The target is a protein adenylyltransferase from Methanocorpusculaceae.

Target sequence: MSIRQTVLETLEHEYPYLQERFGLVQLRLFGSVSRGEDSEESDIDLLYIFKPEYETYQNLFALHEYLTELFGRKVDLVSEEWSGERFLSVVLQDAVTCSAGGMA

Starting nanobody, numbered sequentially along the chain: QVQLVESGGGLVQAGGSLRLSCAASGSISNVYATGWYRQAPGKQRELVAAINRGGRTEYADSVKGRFTISRDNAKNTVYLQMNSLKPGDTAVYYCNLAQSVNPKLQFYWGQGTQVTVSS

Modelled complex:
Amino acid sequence: MSIRQTVLETLEHEYPYLQERFGLVQLRLFGSVSRGEDSEESDIDLLYIFKPEYETYQNLFALHEYLTELFGRKVDLVSEEWSGERFLSVVLQDAVTCSAGGMA
Amino acid sequence: QVQLVESGGGLVQAGGSLRLSCAASGSISNVYATGWYRQAPGKQRELVAAINRGGRTEYADSVKGRFTISRDNAKNTVYLQMNSLKPGDTAVYYCNLAQSVNPKLQFYWGQGTQVTVSS
Repeated sequence: MSIRQTVLETLEHEYPYLQERFGLVQLRLFGSVSRGEDSEESDIDLLYIFKPEYETYQNLFALHEYLTELFGRKVDLVSEEWSGERFLSVVLQDAVTCSAGGMA
Repeated sequence: QVQLVESGGGLVQAGGSLRLSCAASGSISNVYATGWYRQAPGKQRELVAAINRGGRTEYADSVKGRFTISRDNAKNTVYLQMNSLKPGDTAVYYCNLAQSVNPKLQFYWGQGTQVTVSS
């Protein structure tokens, strides 16, 4: 059974905190979980953008630790700003973007 | 498949100095940052210092002015020069490396090296 709905609900609930604590401009779910094609071994794949003053190693590592604990499984972080055009054109087709008050 | 090996820890008197080394080997590609964390018994692990691929450094407030992180890219080694050591610096120091692999970030840890500062 896919964890897609659970992950989306958790992100929706947590996103105001994540945005405030980690200085996120953007957080998007992508990959097999976003498509509902995940298995028990699937990672949770997320694209991120930080506000410039939050672009530090401490913040990136802290975000990774928080999300891994939150979901209780492996989280893969990908910098949206450092990603190639081809990669983004593929993954954004099925990505779900976090926002305060909902997911789209 | 990245291995991190810390060295340079030990026992030192307060006011003394130590230099930690973290040698990275294996499949090293697009390194985002390398850093040092420490954990004392009963305390949470905390960042000590980090250096990113562009050479920008970060330090914990408690070590600023006393510790200096540096990097030797030819040896894939990162150093932590620790001066004016205090008993409160006693901890296990862990090297940590983050790199991008297609394009997901991967984090690696060393086994840790003990630093003990006696008064």

All structures and changes in binding are computational predictions, unconfirmed by measurement.

With binder Leu105 swapped to Trp, the modelled complex seems far more loosely bound. In CDR3, Leu105 rests against target Tyr48, Leu60 and Leu77 and forms a backbone hydrogen bond with Leu77. Trp keeps these contacts, adds a hydrogen bond to Tyr48 and reaches target Trp82, so the contacts do not explain the loss, though the indole may be too bulky. The starting design remains the parent.

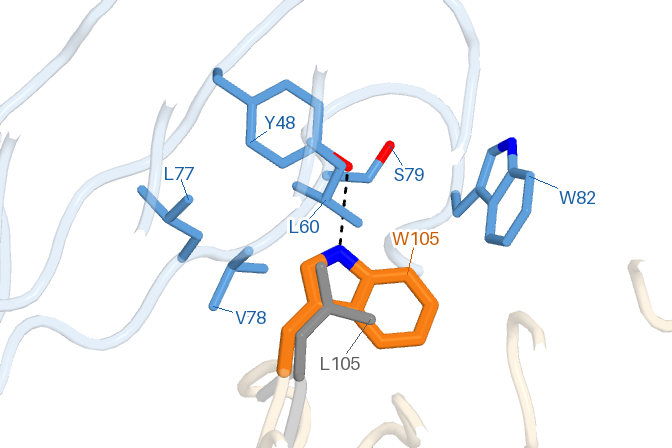
Leu105 to Trp, with the old side chain in gray, the new one in orange and target residues including Tyr48, Leu60, Leu77 and Trp82 in blue. Dashes in these pictures mark polar contacts in a single prediction; the discussion ignores those that don't recur across predictions.

Upon swapping binder Phe107 to Tyr, the complex is predicted to form more readily. Either ring at this CDR3 position lies against the target's helical Tyr57, Phe61 and His64. Elsewhere, binder Tyr32 loses its hydrogen bond to target Glu55, and binder Leu105 loosens from target Tyr48 and Leu60, leaving the gain unexplained. This candidate becomes the parent.

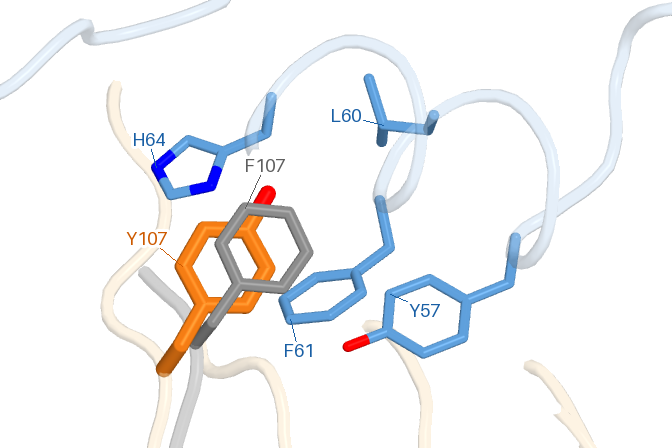
Phe107 to Tyr beside target Tyr57, Leu60, Phe61 and His64.

Swapping binder Pro103 to Tyr pushes predicted binding downward. Pro103, in CDR3, contacts target Val78 and Phe87, whereas Tyr retains only Phe87. Losing the nonpolar contact with Val78 may outweigh gains elsewhere, which include a salt bridge from binder Arg45 to target Glu65.

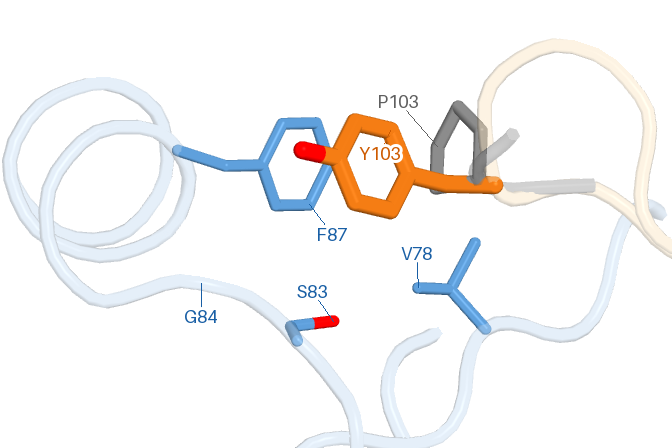
Pro103 to Tyr near target Val78, Ser83, Gly84 and Phe87.

With binder Leu105 swapped to Gln, the modelled complex seems much more loosely bound. In the parent, Leu105 only grazes target Leu60 and Asp76, and the candidate cannot be placed reliably on the target. A polar amide probably suits this largely hydrophobic site poorly.

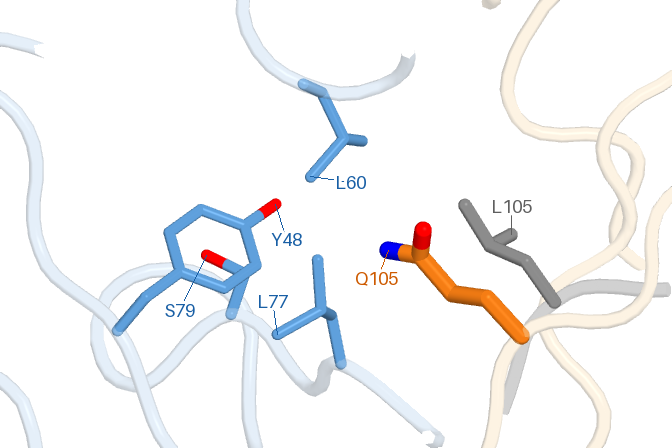
Leu105 to Gln among target Tyr48, Leu60, Leu77 and Ser79.

Upon swapping binder Asn96 to Ile, the complex is expected to form far less readily. Asn96, in CDR3, lies against target Tyr57 and hydrogen-bonds to it. No dependable binding geometry emerges for Ile, whose side chain cannot make that bond, a plausible cause of the loss.

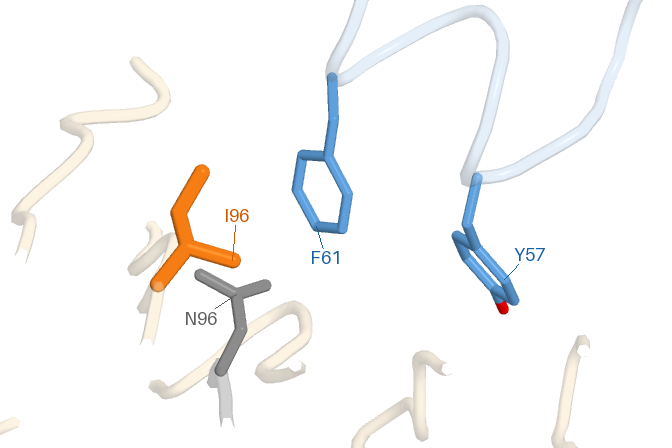
Asn96 to Ile beside target Tyr57 and Phe61.

Swapping binder Lys104 to Pro pushes predicted binding sharply downward. Lys104, in CDR3, forms salt bridges with Asp45 and Asp76 on the target's strands. The candidate's placement is uncertain, but Pro removes the positive charge and constrains the backbone, and either change could be costly.

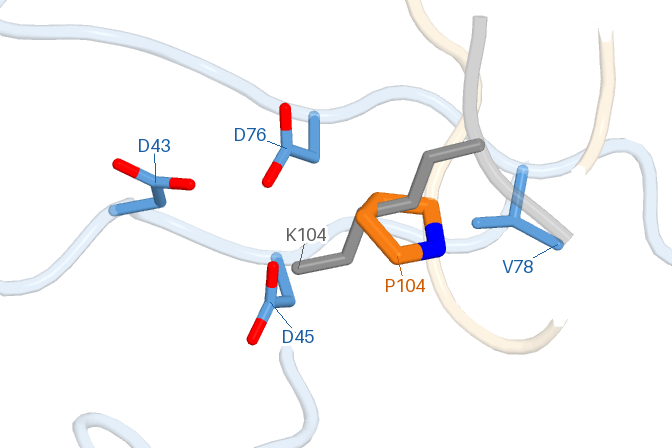
Lys104 to Pro near target Asp43, Asp45, Asp76 and Val78.

With the binder swaps Glu58 to Asp, Asn96 to Ile and Leu105 to Val, the modelled complex seems far more loosely bound. In the parent, CDR2 residue Glu58 lies along target Thr56 and Tyr57 and hydrogen-bonds to the backbone of target Tyr57 and Gln58, which the shorter Asp may not reach. The new contacts are unresolved. Ile96 is already damaging alone, so the other swaps cannot be judged.

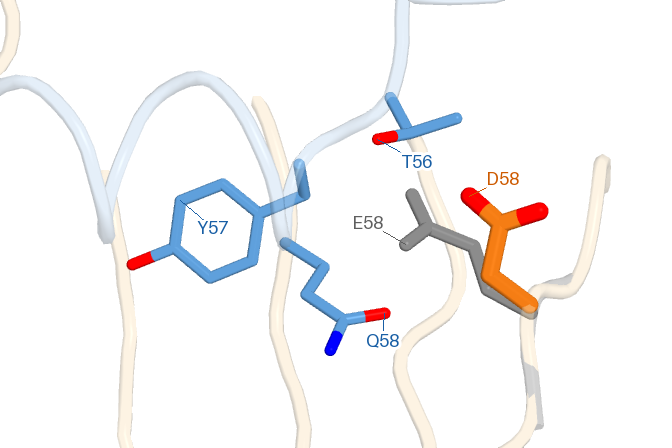
Glu58 to Asp, overlaid on the parent's pose, with target Thr56, Tyr57 and Gln58.

Upon swapping binder Ala98 to Glu, Pro103 to Val and Tyr107 to Trp, the complex is predicted to form much less readily. The parent's Ala98 and Tyr107 both touch target Tyr57, while its Pro103 meets target Val78 and Phe87. Added charge and bulk near Tyr57 may disrupt the fit, but the candidate has no reliable structure and the three CDR3 swaps cannot be separated.

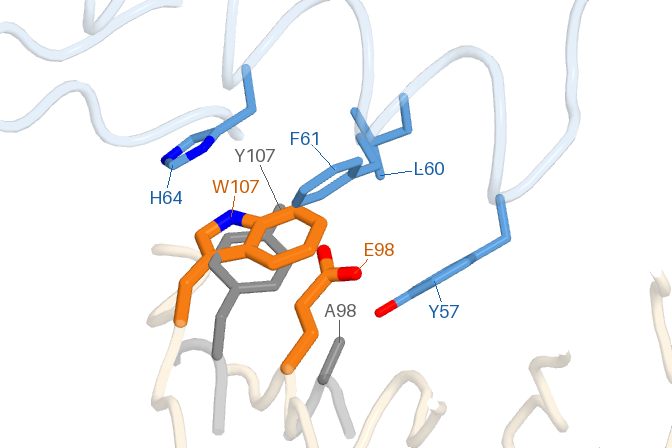
Tyr107 to Trp and Ala98 to Glu near target Tyr57, Leu60, Phe61 and His64.

Together, the binder swaps Arg53 to Phe, Asn96 to Tyr and Lys104 to Tyr push predicted binding steeply downward. Arg53, in CDR2, has no persistent target contact in the parent, and the candidate's orientation is uncertain. Replacing the partners of target Tyr57, Asp45 and Asp76 could account for the decline, although no single swap is isolated.

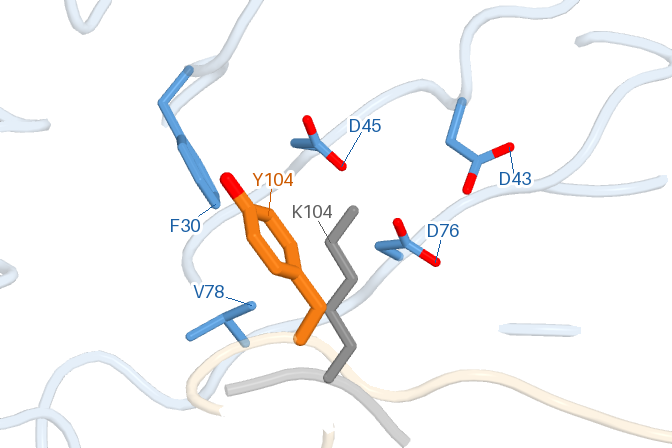
Lys104 to Tyr near target Phe30, Asp45, Asp76 and Val78.

With the binder swaps Pro103 to Tyr, Leu105 to Phe and Tyr107 to Phe, the modelled complex seems more tightly bound. Tyr103 trades target Val78 for Ser83 and Gly84 while keeping Phe87. Where Leu105 made only glancing contact, Phe105 settles against target Tyr48, Leu60, Leu77 and Ser79 and restores the backbone hydrogen bond to Leu77. Binder Phe107 adds target Leu60 to that position's contacts.

A flat, nonpolar ring may fill the site around binder position 105 well. Because Tyr103 alone was unfavorable and Phe107 undoes an earlier gain, the swaps may also depend on one another. All three pass into the new parent.

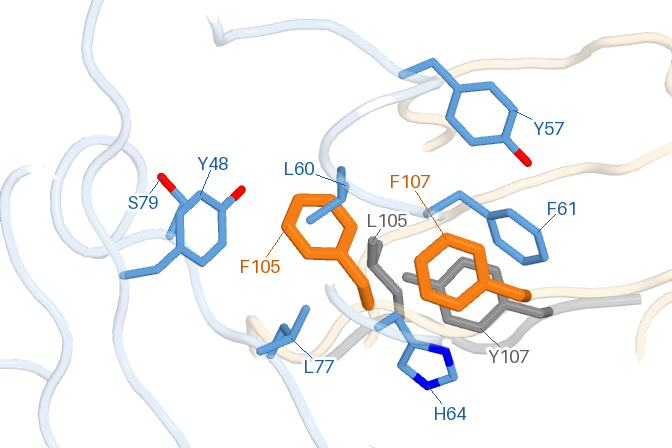
Tyr107 to Phe and Leu105 to Phe among target Tyr48, Tyr57, Leu60, Phe61 and Leu77.

Upon swapping binder Ala33 to Phe, the complex is expected to form far less readily. The methyl group of Ala33, in CDR1, sits against target Tyr57. The candidate finds no well-defined position, possibly because there is no room for a ring here.

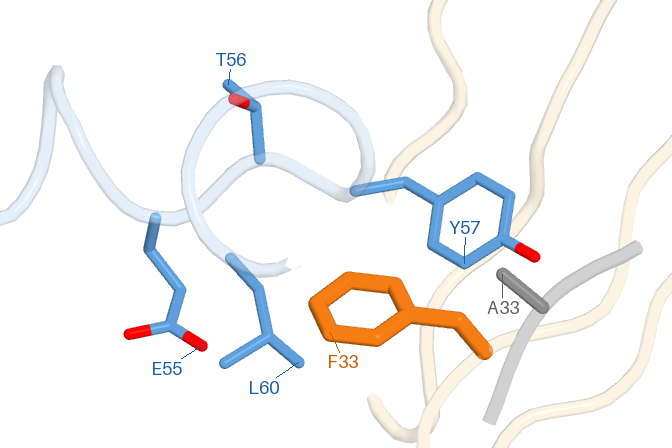
Ala33 to Phe near target Glu55, Thr56, Tyr57 and Leu60.

Swapping binder Tyr103 to Gly pushes predicted binding strongly downward. Contacts with target Ser83, Gly84 and Phe87 give way to a light brush with Leu77 and Val78. Removing the side chain probably costs buried surface and may make the loop more flexible.

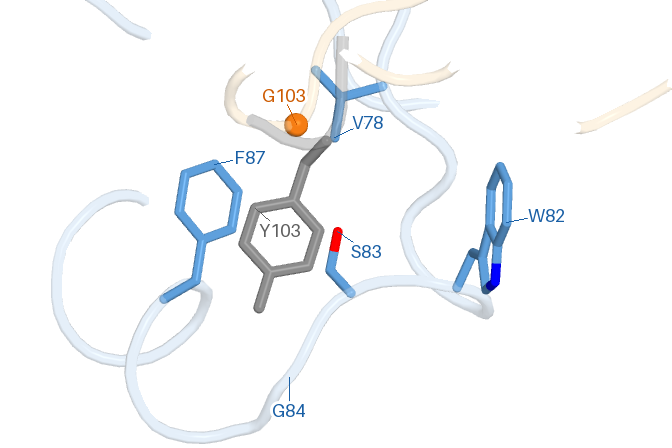
Tyr103 to Gly beside target Val78, Ser83, Gly84 and Phe87.

With binder Ile28 swapped to Thr, the modelled complex seems more tightly bound. Neither residue at this CDR1 position contacts the target consistently, so the effect is presumably indirect. Binder framework residue Tyr37 gains a hydrogen bond to target Tyr57, binder Leu47 comes against the same residue, and binder Asn96 shifts its packing to target Phe61. Meanwhile, binder Tyr32 loses a hydrogen bond to target Glu55, and binder Phe107 leaves Tyr57. Thr28 is carried forward in the new parent.

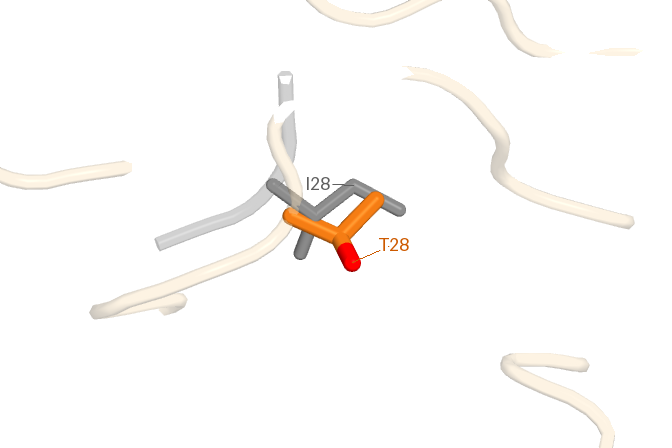
Ile28 to Thr, with no target residue near enough to be drawn.

Upon swapping binder Glu58 to Gln, the complex is predicted to form less readily. Glu lies against target Thr56 and Tyr57 and bonds to the backbone of target Tyr57 and Gln58, whereas the new amide only hydrogen-bonds to target Gln58. A carboxylate is probably the better partner for backbone NH groups at the start of this helix.

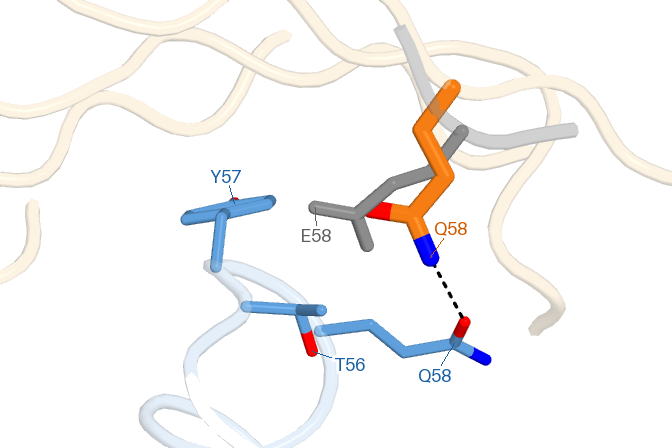
Binder Glu58 to Gln beside target Thr56, Tyr57 and Gln58.

Swapping binder Tyr103 to Pro pushes predicted binding far downward. Pro regains target Val78 and keeps Phe87 but gives up Ser83 and Gly84. This reverses the preference seen alongside binder Leu105 and Tyr107, suggesting that Tyr103 helps when the surrounding loop lets it reach those target residues.

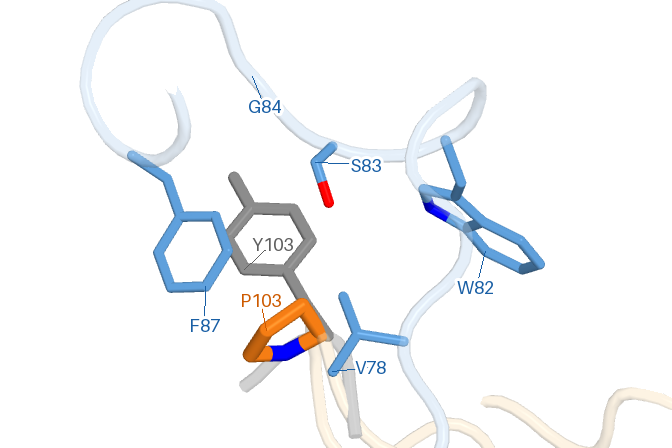
Tyr103 to Pro near target Val78, Ser83, Gly84 and Phe87.

With the binder swaps Gly35 to Met, Asn102 to Ile and Lys104 to Leu, the modelled complex seems much more loosely bound. In the parent, Gly35 in CDR1 skims target Tyr57, and Asn102 in CDR3 has no stable target partner. The new contacts cannot be established. Losing the salt bridges to target Asp45 and Asp76 is a plausible cause, as is crowding by Met.

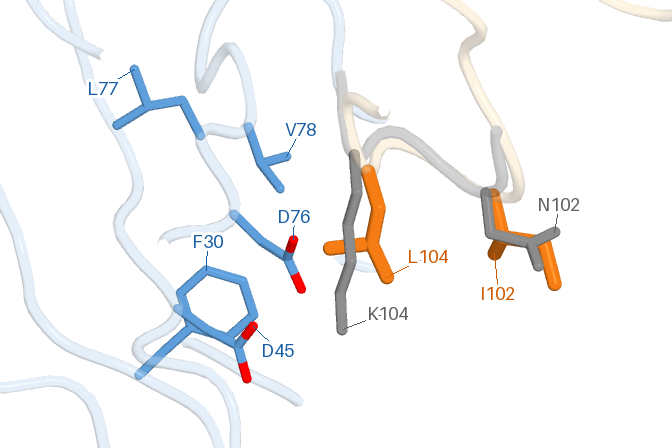
Lys104 to Leu and Asn102 to Ile with target Asp45, Asp76, Leu77 and Val78.

Upon swapping binder Tyr32 to Arg, the complex is expected to form far less readily. Tyr32, in CDR1, nestles against target Tyr57, Leu60 and Trp82, while Arg keeps only Trp82. The hydrogen bond from binder Tyr37 to target Tyr57 is among the other losses. A flexible, charged chain appears to be a poor substitute for a ring on this hydrophobic patch.

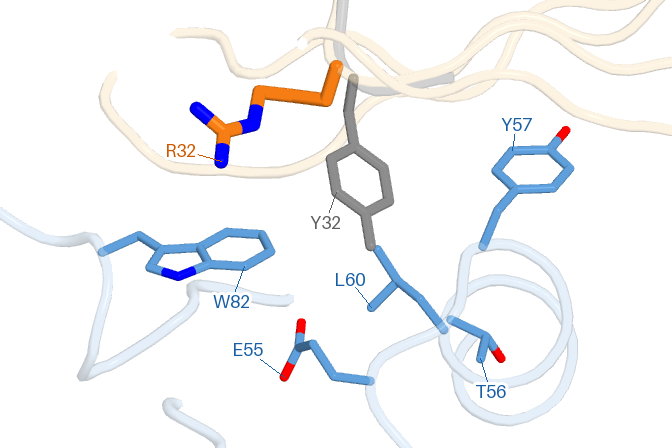
Tyr32 to Arg among target Glu55, Tyr57, Leu60 and Trp82.

The best design overall carries Ile28 to Thr, Pro103 to Tyr and Leu105 to Phe, with position 107 back at its original Phe. It is predicted to bind far better than the starting nanobody, and its interface is modelled with confidence.

Final sequence: QVQLVESGGGLVQAGGSLRLSCAASGSTSNVYATGWYRQAPGKQRELVAAINRGGRTEYADSVKGRFTISRDNAKNTVYLQMNSLKPGDTAVYYCNLAQSVNYKFQFYWGQGTQVTVSS

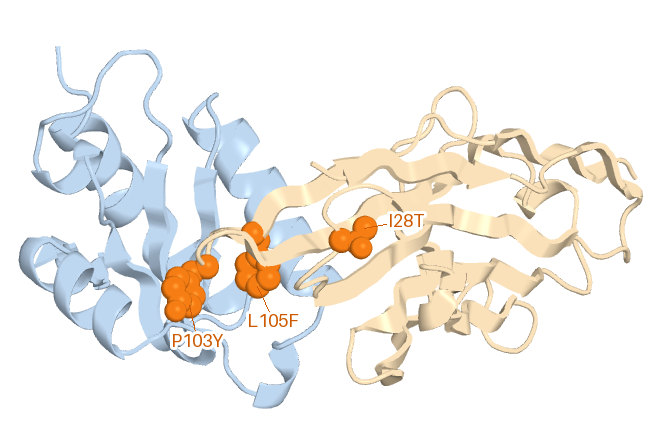
The whole final complex, with the target in pale blue, the binder in pale orange and side chains that differ from the start as orange spheres.

The predictions favor a binder that closely surrounds target Tyr57, using an aromatic Tyr32, small side chains such as Ala33 and Ala98, and hydrogen bonds from Tyr37 and Asn96, while binder Glu58 holds the adjacent target backbone. In CDR3, they favor a positive Lys104 facing target Asp45 and Asp76, and Phe105 against target Tyr48, Leu60 and Leu77, combined with a Tyr103 that reaches target Ser83, Gly84 and Phe87. Binder position 107 suits Phe or Tyr against target Phe61 and His64, depending on its neighbors, and Thr is favored over Ile at binder position 28, outside the interface. The predictions disfavor bulk at binder position 33, Arg at 32, Gln at 58, Gly at 103, Trp or Gln at 105, and swaps that sacrifice the hydrogen bond of Asn96 or the charge of Lys104.